Engineer: The target is the stress-response A/B barrel domain-containing protein from Sporothrix, and the binder is a nanobody, numbered sequentially along the chain shown. Every structure and every effect discussed here is calculated from modelled interfaces, not measured in an experiment.

Target sequence: MTITHVVLLQFKDSADAEGLKAGLEQFLNLTQTCVHPTTQKPYVLSMQGGKDTSIEHFQNGHTHAFVAEFATVEDLEYYVKEDPVHQAFLRDTFPLVEKITTMNFESGKL

Starting nanobody sequence: EVQLVESGGGLVQAGGSLRLSCVASGIILRGRWLAWYRQPPGNERDWVATIYDDLVIYADSVKGRFTVSRDNAKNTLYLQMNSLEPEDTATYYCWDMNDAIWGQGTLVTVSS

The two are predicted to dock like this:
């Protein structure tokens, strides 16, 4: 069973456009750059994301969304707590962010 | 009635040290993404550092000079600031990133 990790981001109006674009491309590339310490192989199964294009006006100020998949809770926990590539990404991202909302779920568990 | 209350700000000479505290009530800080931000006079709030569990990530401008820690028994977040420079002058805020809750802020003034 896979764990889906959803991230909604609101970036500062003052965020540098080129720096923001580079950071978001880095986010999408985590599927290649994040490796598991034991296997030394990629463990983020997928990462999709982009700028909000919704028309319902329920985005609550969030400007971008990203959806990642992990094979296990243990992989997600490593990603969140320990992965040095993810940590570098966070360091580059936190200066640009106004708001973060996350959710995790297993598909079909209601 | 969740509150974050910062304290420990004040006037300090360049090269000096201060320790800021952020006491939480109505929430338990353990397990949360918590941050320090600062707002220099006339400017936007700038990110200083984030802590989650054992993970601490610092802005480049403060790395090596500032240290974040948490005391779960006291439900308190700390910011130890060493080698202070006039550029560190700002109102410092703690922030609960999970629920987007800000403290009231504590002013730090670093004189040359």
């Amino acid at each position: 069973m896979t764990i889906t990790h959803v991230v909604l981001l609101q970036f500062k109006d003052s965020a540098d456009a080129e720096g923001l674009k580079a950071g978001l491309e880095q986010f999408l590339n985590l599927t290649q750059t994040c490796v598991h310490p034991t296997t030394q192989k990629p463990y983020v199964l997928s990462m999709q994301g982009g700028k909000d294009t919704s028309i319902e006006h329920f985005q609550n100020g969030h400007t971008h969304a990203f959806v990642a998949e992990f094979a296990t809770v243990e992989d997600l926990e490593y990603y969140v707590k320990e992965d040095p590539v993810h940590q570098a990404f966070l360091r580059d991202t936190f200066p640009l962010v106004e708001k973060i909302t996350t959710m995790n779920f297993e598909s079909g568990k209601l | 009635e969740v509150q974050l209350v910062e304290s420990g700000g004040g006037l300090v000479q360049a090269g000096g040290s201060l320790r800021l505290s952020c006491v939480a009530s109505g929430i338990i800080l353990r397990g949360r993404w918590l941050a320090w931000y600062r707002q220099p006079p006339g400017n936007e709030r700038d990110w200083v550092a984030t802590i989650y569990d054992d993970l601490v990530i610092y802005a480049d401008s403060v790395k090596g000079r500032f240290t974040v820690s948490r005391d779960n028994a006291k439900n308190t977040l700390y910011l130890q600031m060493n080698s202070l420079e006039p550029e560190d002058t700002a109102t410092y805020y703690c922030w609960d990133m999970n629920d987007a809750i800000w403290g009231q802020g504590t002013l730090v003034t670093v004189s040359s």

Engineer: The first design carries M97R, in CDR3. How does it fare?

Analyst: It is a far poorer predicted binder, so Met97 stays. In the starting design, Met97 packs against the target's Phe94, an aromatic residue near the end of a helix. The model finds no reliable placement for Arg97, so its new contacts can't be read. A likely reason for the drop is that a charged side chain suits this greasy contact less well than methionine does.

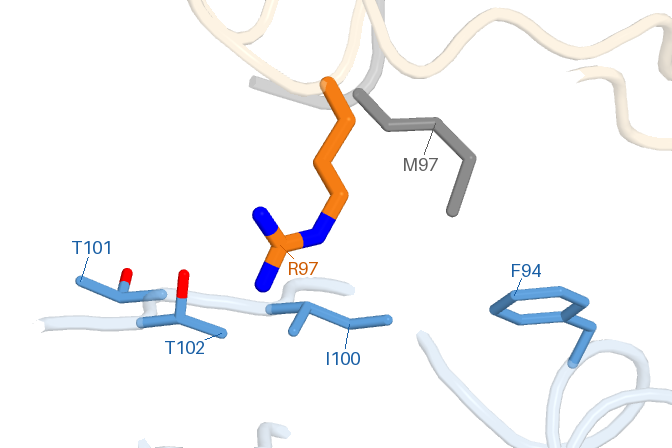
Close-up of M97R laid onto the earlier design's pose, with the old side chain gray, the new one orange and target residues Phe94, Ile100, Thr101 and Thr102 blue. Each close-up shows one of several predicted models, with close polar atoms joined by dashes; the text goes by what most predictions agree on, which may be fewer bonds.

Engineer: Next is L55G, in CDR2. What does the substitution do?

Analyst: Predicted affinity is lower, and Leu55 is kept. Leu55 lies against the target's Gln87, on the helix that also carries Leu90 and Arg91. Gly55 makes no lasting contact with the target. Glycine has no side chain to cover that surface, which probably accounts for the loss.

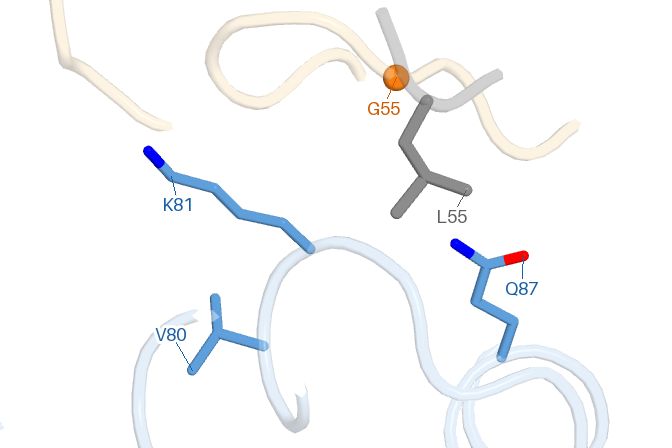
Close-up of L55G beside target residues Val80, Lys81 and Gln87.

Engineer: T50P is also in CDR2. What happens there?

Analyst: This one is expected to reduce affinity, so the working design keeps Thr50. Thr50 packs on the target's Phe94, while Pro50 has no dependable modelled position. Proline is more rigid than threonine and lacks its hydroxyl group; either difference might matter, but the contacts don't settle which.

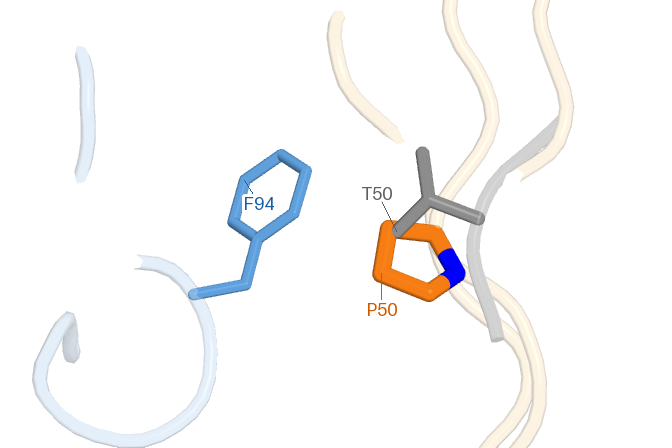
Close-up of T50P beside target residue Phe94.

Engineer: Then I57N, further along CDR2?

Analyst: Predicted affinity falls sharply, and Ile57 remains. Ile57 sits on the target's Leu90 and Arg91. Asn57 can't be placed with any certainty, so it offers no clear replacement contact. The plausible cause is polarity: asparagine gives up the hydrophobic surface that isoleucine offers to Leu90.

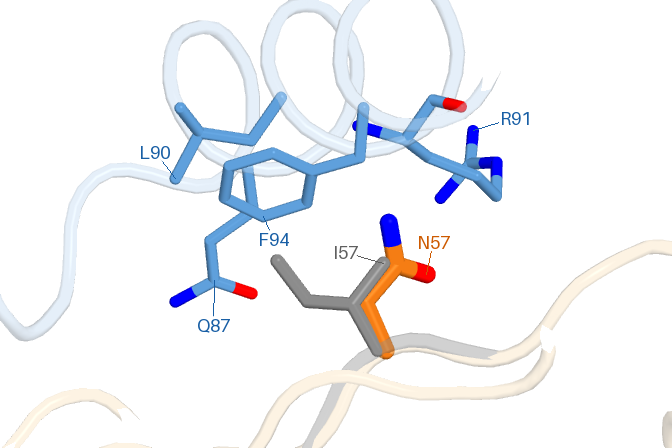
Close-up of I57N laid onto the earlier design's pose, with target residues Gln87, Leu90, Arg91 and Phe94.

Engineer: Back in CDR3, the next design has W95R. What is its effect?

Analyst: It is a far better predicted binder, and Arg95 joins the working design. Trp95 has only a marginal contact with the target's Glu98, on a strand. Arg95 packs on Glu98, forms a salt bridge with it, and hydrogen-bonds to its backbone. Pairing opposite charges is the likely gain.

The surroundings shift too. The binder's Trp33 leaves Leu90 and packs on the target's Ile100 and Thr102, Tyr37 gains a hydrogen bond to the backbone of Val97, and Met97 no longer packs on Phe94.

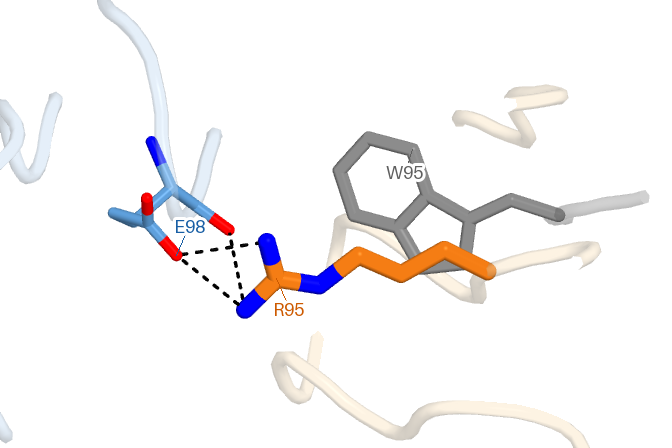
Close-up of W95R beside target residue Glu98.

Engineer: With Arg95 in place, what does I57Y do?

Analyst: It comes out as a poorer predicted binder, and Ile57 stays. In the working design, Ile57 packs on the target's Gln87, Leu90, Arg91 and Phe94. Tyr57 keeps most of that packing and adds a hydrogen bond to the backbone of Val80.

The costs appear nearby: Trp47 loses its packing on Arg91, and the salt bridges from Asp53 to Lys81 and from Asp60 to Arg91 disappear. Tyrosine's greater bulk may disturb these neighbours, outweighing the new hydrogen bond.

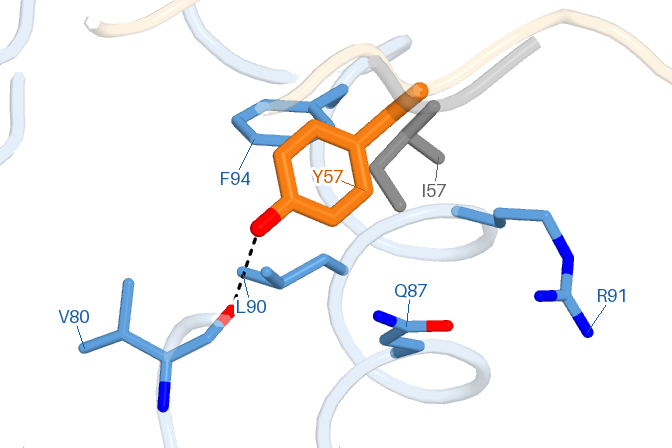
Close-up of I57Y beside target residues Val80, Gln87, Leu90, Arg91 and Phe94.

Engineer: R95K swaps one positive side chain for another. Does the difference matter?

Analyst: Hardly: predicted affinity is essentially unchanged, and the working design keeps Arg95. Lys95 retains both the salt bridge with the target's Glu98 and the hydrogen bond to its backbone, though not the packing. That fits the idea that positive charge is what counts most here.

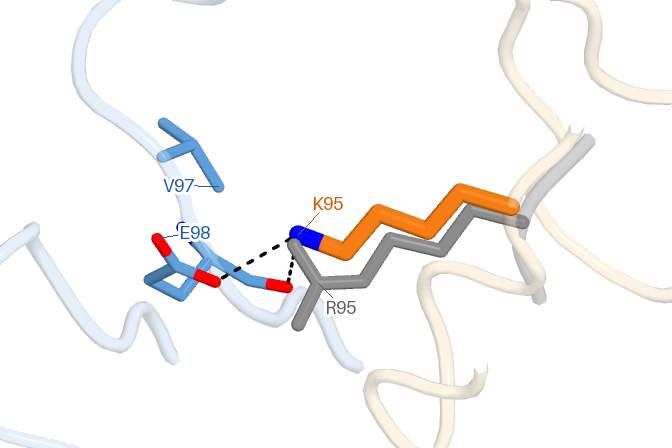
Close-up of R95K beside target residues Val97 and Glu98.

Engineer: Now Y58D, at the far end of CDR2?

Analyst: This substitution is expected to enhance affinity, and Asp58 is carried forward. Tyr58 only grazes the target's Arg91. In the new design, the backbone of residue 58 hydrogen-bonds to Arg91. An acidic side chain near a positively charged arginine should also be favourable, although no salt bridge between the two is modelled.

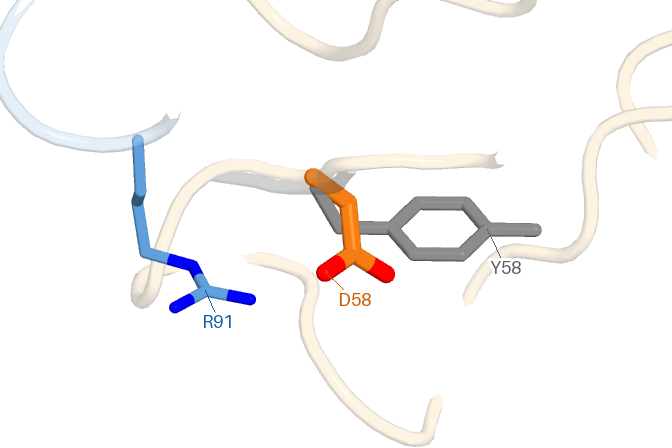
Close-up of Y58D beside target residue Arg91.

Engineer: N98Y returns to CDR3. How does that design compare?

Analyst: Much worse: it is a far poorer predicted binder, and Asn98 is retained. Asn98 touches the target's Lys99, Ile100 and Thr101 only lightly, and Tyr98 has equally slight contacts with Ile100 and Thr102.

The larger change is at Trp33, which loses its packing on Ile100 and its packing and hydrogen bond with Thr102. New contacts elsewhere, from Glu44 to Ser14, Arg45 to Lys12 and Tyr52 to Val80, don't make up for this. Tyrosine is much larger than asparagine and may push the loop out of its arrangement.

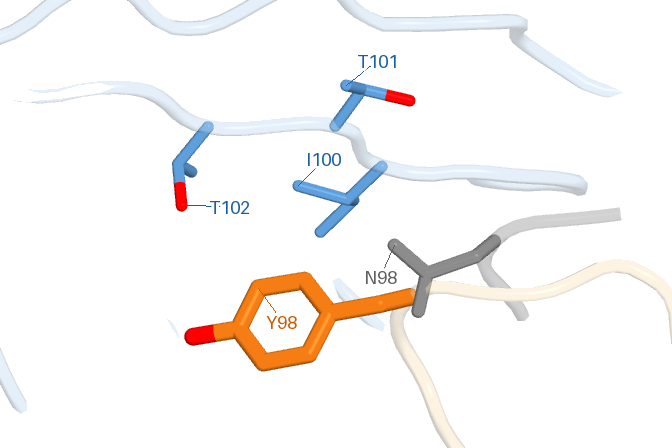
Close-up of N98Y beside target residues Ile100, Thr101 and Thr102.

Engineer: The next design combines three CDR2 substitutions: Y52G, D54A and I57V. What is the joint result?

Analyst: Together they give a better predicted binder, and all three enter the working design. Tyr52 barely reaches the target's Thr102, and Gly52 has no stable contact. Asp54 forms a salt bridge with Lys81, whereas Ala54 merely packs on it. Val57 keeps Ile57's packing on Leu90, Arg91 and Phe94 but gives up Gln87.

Trp33 also stops packing on Phe94. Most of these changes are losses, so the contacts don't explain the improvement, and nothing here separates the three contributions.

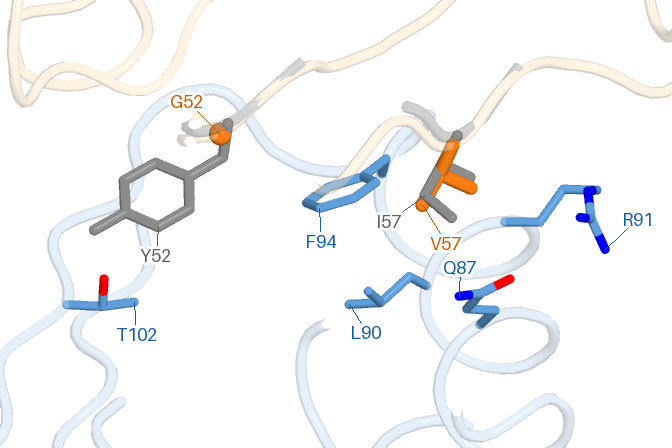
Close-up of I57V and Y52G beside target residues Gln87, Leu90, Arg91, Phe94 and Thr102.

Engineer: Another triple: W33Y in CDR1, T50W in CDR2 and D99E in CDR3. What do they do together?

Analyst: The combination is a far poorer predicted binder, so none of the three is kept. Yet the contacts look much the same. Tyr33 still packs on the target's Ile100 and Thr102 and hydrogen-bonds to Thr102, Trp50 still packs on Phe94, and Glu99 touches Lys99 as lightly as Asp99 does.

There are even new hydrogen bonds, from Arg95 to the backbone of Glu98 and from Asn98 to the backbone of Ile100. The contacts leave the drop unexplained, and the blame can't be assigned to any one substitution.

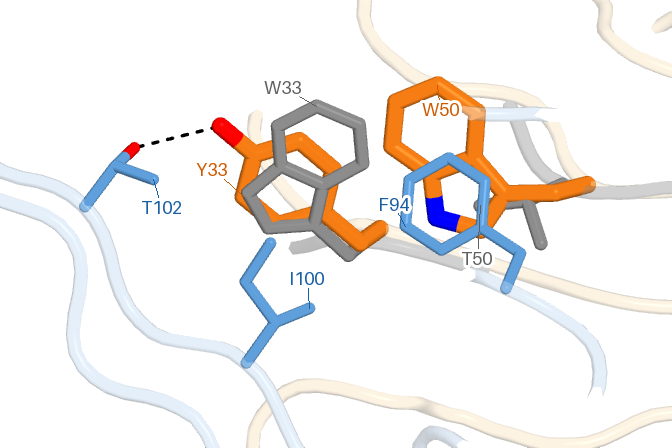
Close-up of W33Y and T50W beside target residues Phe94, Ile100 and Thr102.

Engineer: Position 57 is now valine. What does V57Y do?

Analyst: It makes no real difference to predicted affinity, and Val57 stays. Tyr57 packs on the target's Leu90, Arg91 and Phe94, as Val57 does, and also reaches Gln87. Trp33 regains Phe94, and Arg95 gains a hydrogen bond to the backbone of Glu98.

Against that, Trp47 loses its packing on Arg91 and Asp60 loses its salt bridge with the same residue. The larger aromatic ring appears to buy contacts in some places and cost them in others.

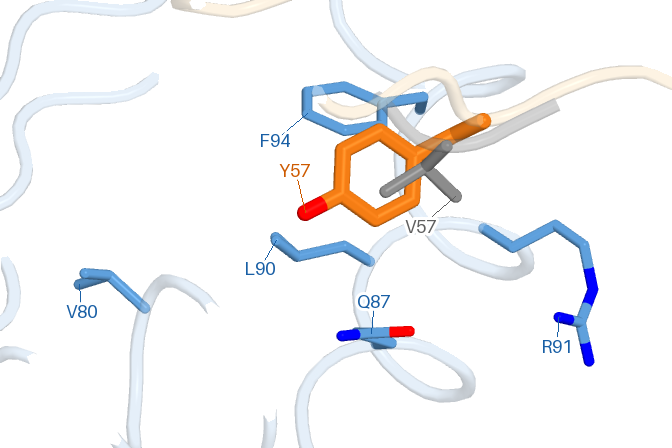
Close-up of V57Y beside target residues Val80, Gln87, Leu90, Arg91 and Phe94.

Engineer: What about N98K, in CDR3?

Analyst: Predicted affinity is far lower, and Asn98 remains. Lys98 keeps only a faint contact with the target's Lys99, losing those with Ile100 and Thr101. Leu55 gains packing on Leu90 and Met97 on Ile100, without rescuing the design. Two positive charges close together would tend to repel, a plausible part of the penalty.

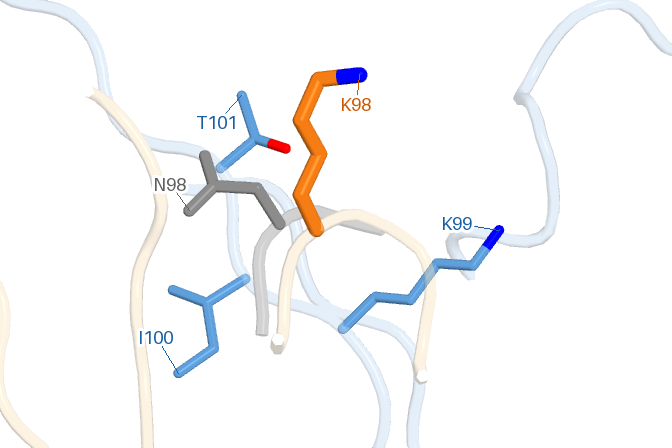
Close-up of N98K beside target residues Lys99, Ile100 and Thr101.

Engineer: And V57M, back in CDR2?

Analyst: It is a poorer predicted binder, so Val57 holds its place. Met57 keeps all of valine's packing and adds the target's Gln87. Leu55 meanwhile moves off Gln87 and onto Leu90 and Phe94. On paper this is more hydrophobic contact, so the contacts don't account for the loss. Nor is size alone an answer, since the bulkier Tyr57 holds level in the same design.

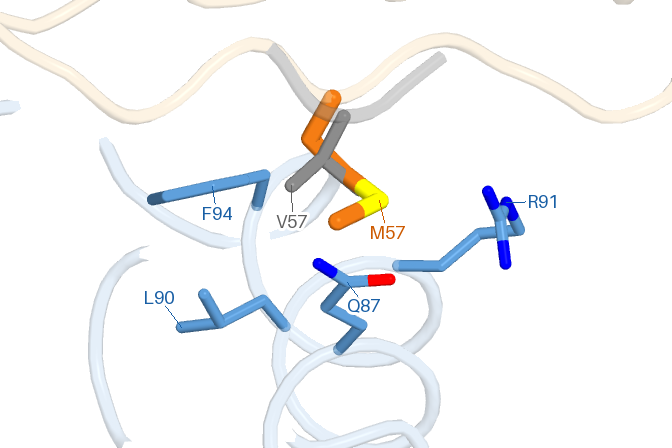
Close-up of V57M beside target residues Gln87, Leu90, Arg91 and Phe94.

Engineer: T50V keeps a side chain of similar size. How does it turn out?

Analyst: Predicted affinity is lower again, and Thr50 is retained. Val50 still packs on the target's Phe94. Around it, Met97 gains packing on Phe94 and Leu55 on Leu90, while Val57 loses Phe94. Valine lacks threonine's hydroxyl, so some polarity may be useful here, but no modelled contact demonstrates it.

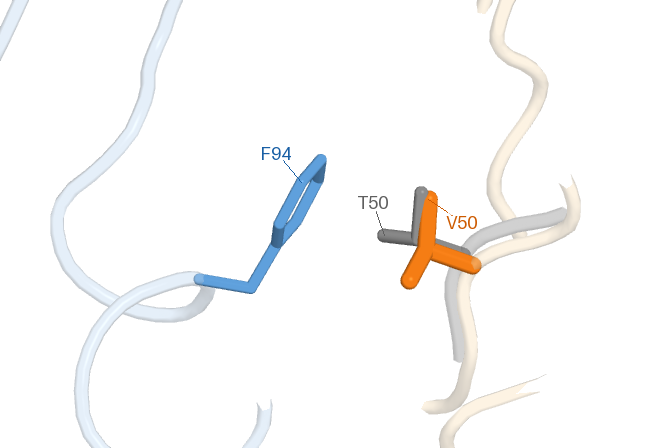
Close-up of T50V beside target residue Phe94.

Engineer: N98E puts a negative charge near the target's Lys99. Does that change the picture?

Analyst: It is expected to reduce affinity, and Asn98 stays once more. Glu98 of the binder has the same light contacts as Asn98, with the target's Lys99, Ile100 and Thr101, so they don't explain the result. An opposite charge near Lys99 is evidently not enough. Tyrosine, lysine and glutamate are all larger than asparagine, which hints that room is limited.

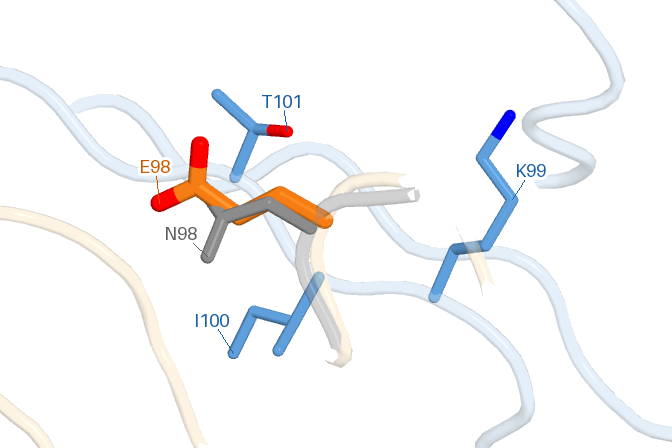
Close-up of N98E beside target residues Lys99, Ile100 and Thr101.

Engineer: L55R replaces a hydrophobic CDR2 side chain with a long, charged one. What follows?

Analyst: Predicted affinity barely moves, and Leu55 is kept. Arg55 makes many more contacts: it packs on the target's Val80, Lys81 and Gln87, and hydrogen-bonds to Gln87 and to the backbones of Val80 and Asp83. Trp33 also packs on Phe94, and the backbone of Val56 hydrogen-bonds to Gln87. Placing a positive charge by Lys81 may offset part of that gain.

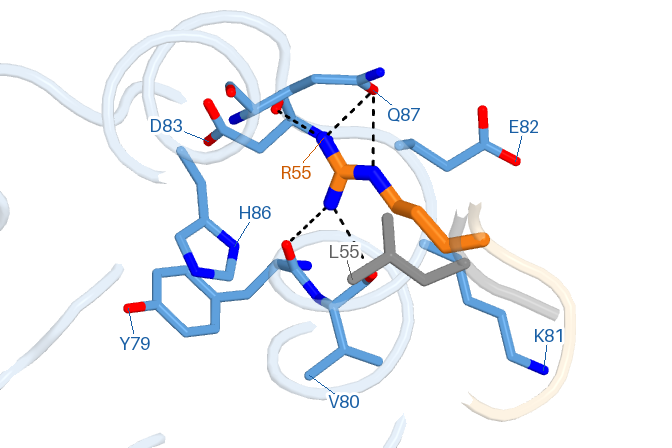
Close-up of L55R beside target residues Tyr79, Val80, Lys81, Glu82, Asp83, His86 and Gln87.

Engineer: The last design combines T50S and V57L in CDR2 with R95S in CDR3. What is the verdict?

Analyst: It is a far poorer predicted binder, and all three are dropped. Ser50 still packs on the target's Phe94, and Leu57 still covers Leu90, Arg91 and Phe94. Ser95, however, has no steady contact, so the salt bridge with Glu98 is gone.

Trp33 also leaves Ile100 and Thr102 for Phe94. Losing the charge pair is a likely contributor, but the three substitutions aren't tested apart.

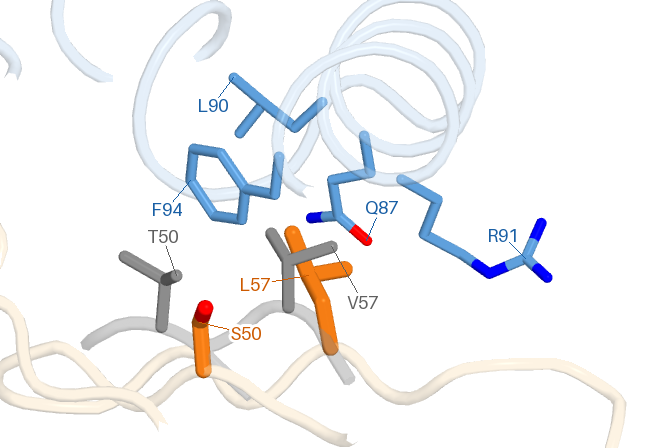
Close-up of V57L and T50S beside target residues Gln87, Leu90, Arg91 and Phe94.

Engineer: Which design stands at the end?

Analyst: The one carrying W95R, Y58D, Y52G, D54A and I57V. It is a far better predicted binder than the starting nanobody.

Final nanobody sequence: EVQLVESGGGLVQAGGSLRLSCVASGIILRGRWLAWYRQPPGNERDWVATIGDALVVDADSVKGRFTVSRDNAKNTLYLQMNSLEPEDTATYYCRDMNDAIWGQGTLVTVSS

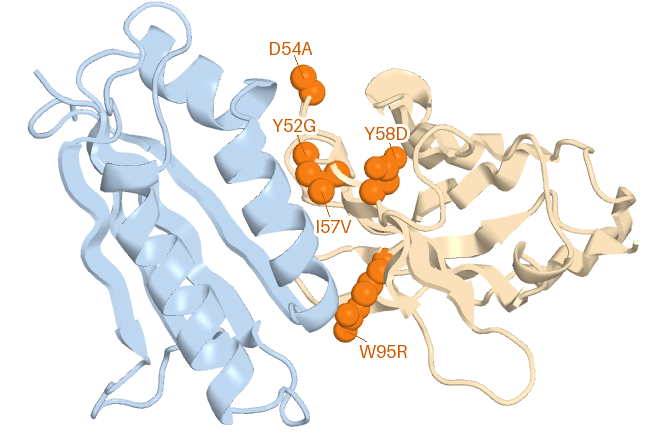
The whole final complex, with the target pale blue, the binder pale orange and the side chains that differ from the start shown as orange spheres.

Engineer: So what does this target want from a binder?

Analyst: The predictions favor two linked patches. On the helix, CDR2 covers Gln87, Leu90, Arg91 and Phe94. Position 57 needs a side chain that packs there: valine serves well, tyrosine matches it in the later design, and asparagine is strongly disfavored. Position 55 needs a real side chain, leucine or arginine, rather than glycine. Threonine is the best choice seen at 50, since proline and valine both do worse alone. Aspartate at 58 suits the neighbourhood of Arg91, where Asp60 adds a salt bridge.

On the strand, position 95 should be positively charged to pair with Glu98, and arginine and lysine are nearly interchangeable. Trp33 packs on Ile100 and Thr102 and is worth keeping, though its replacement was only tried alongside others. Asn98 is best left alone, because tyrosine, lysine and glutamate all do worse, and arginine should be avoided at 97. The benefit of Gly52, Ala54 and Val57 is predicted only for the three together.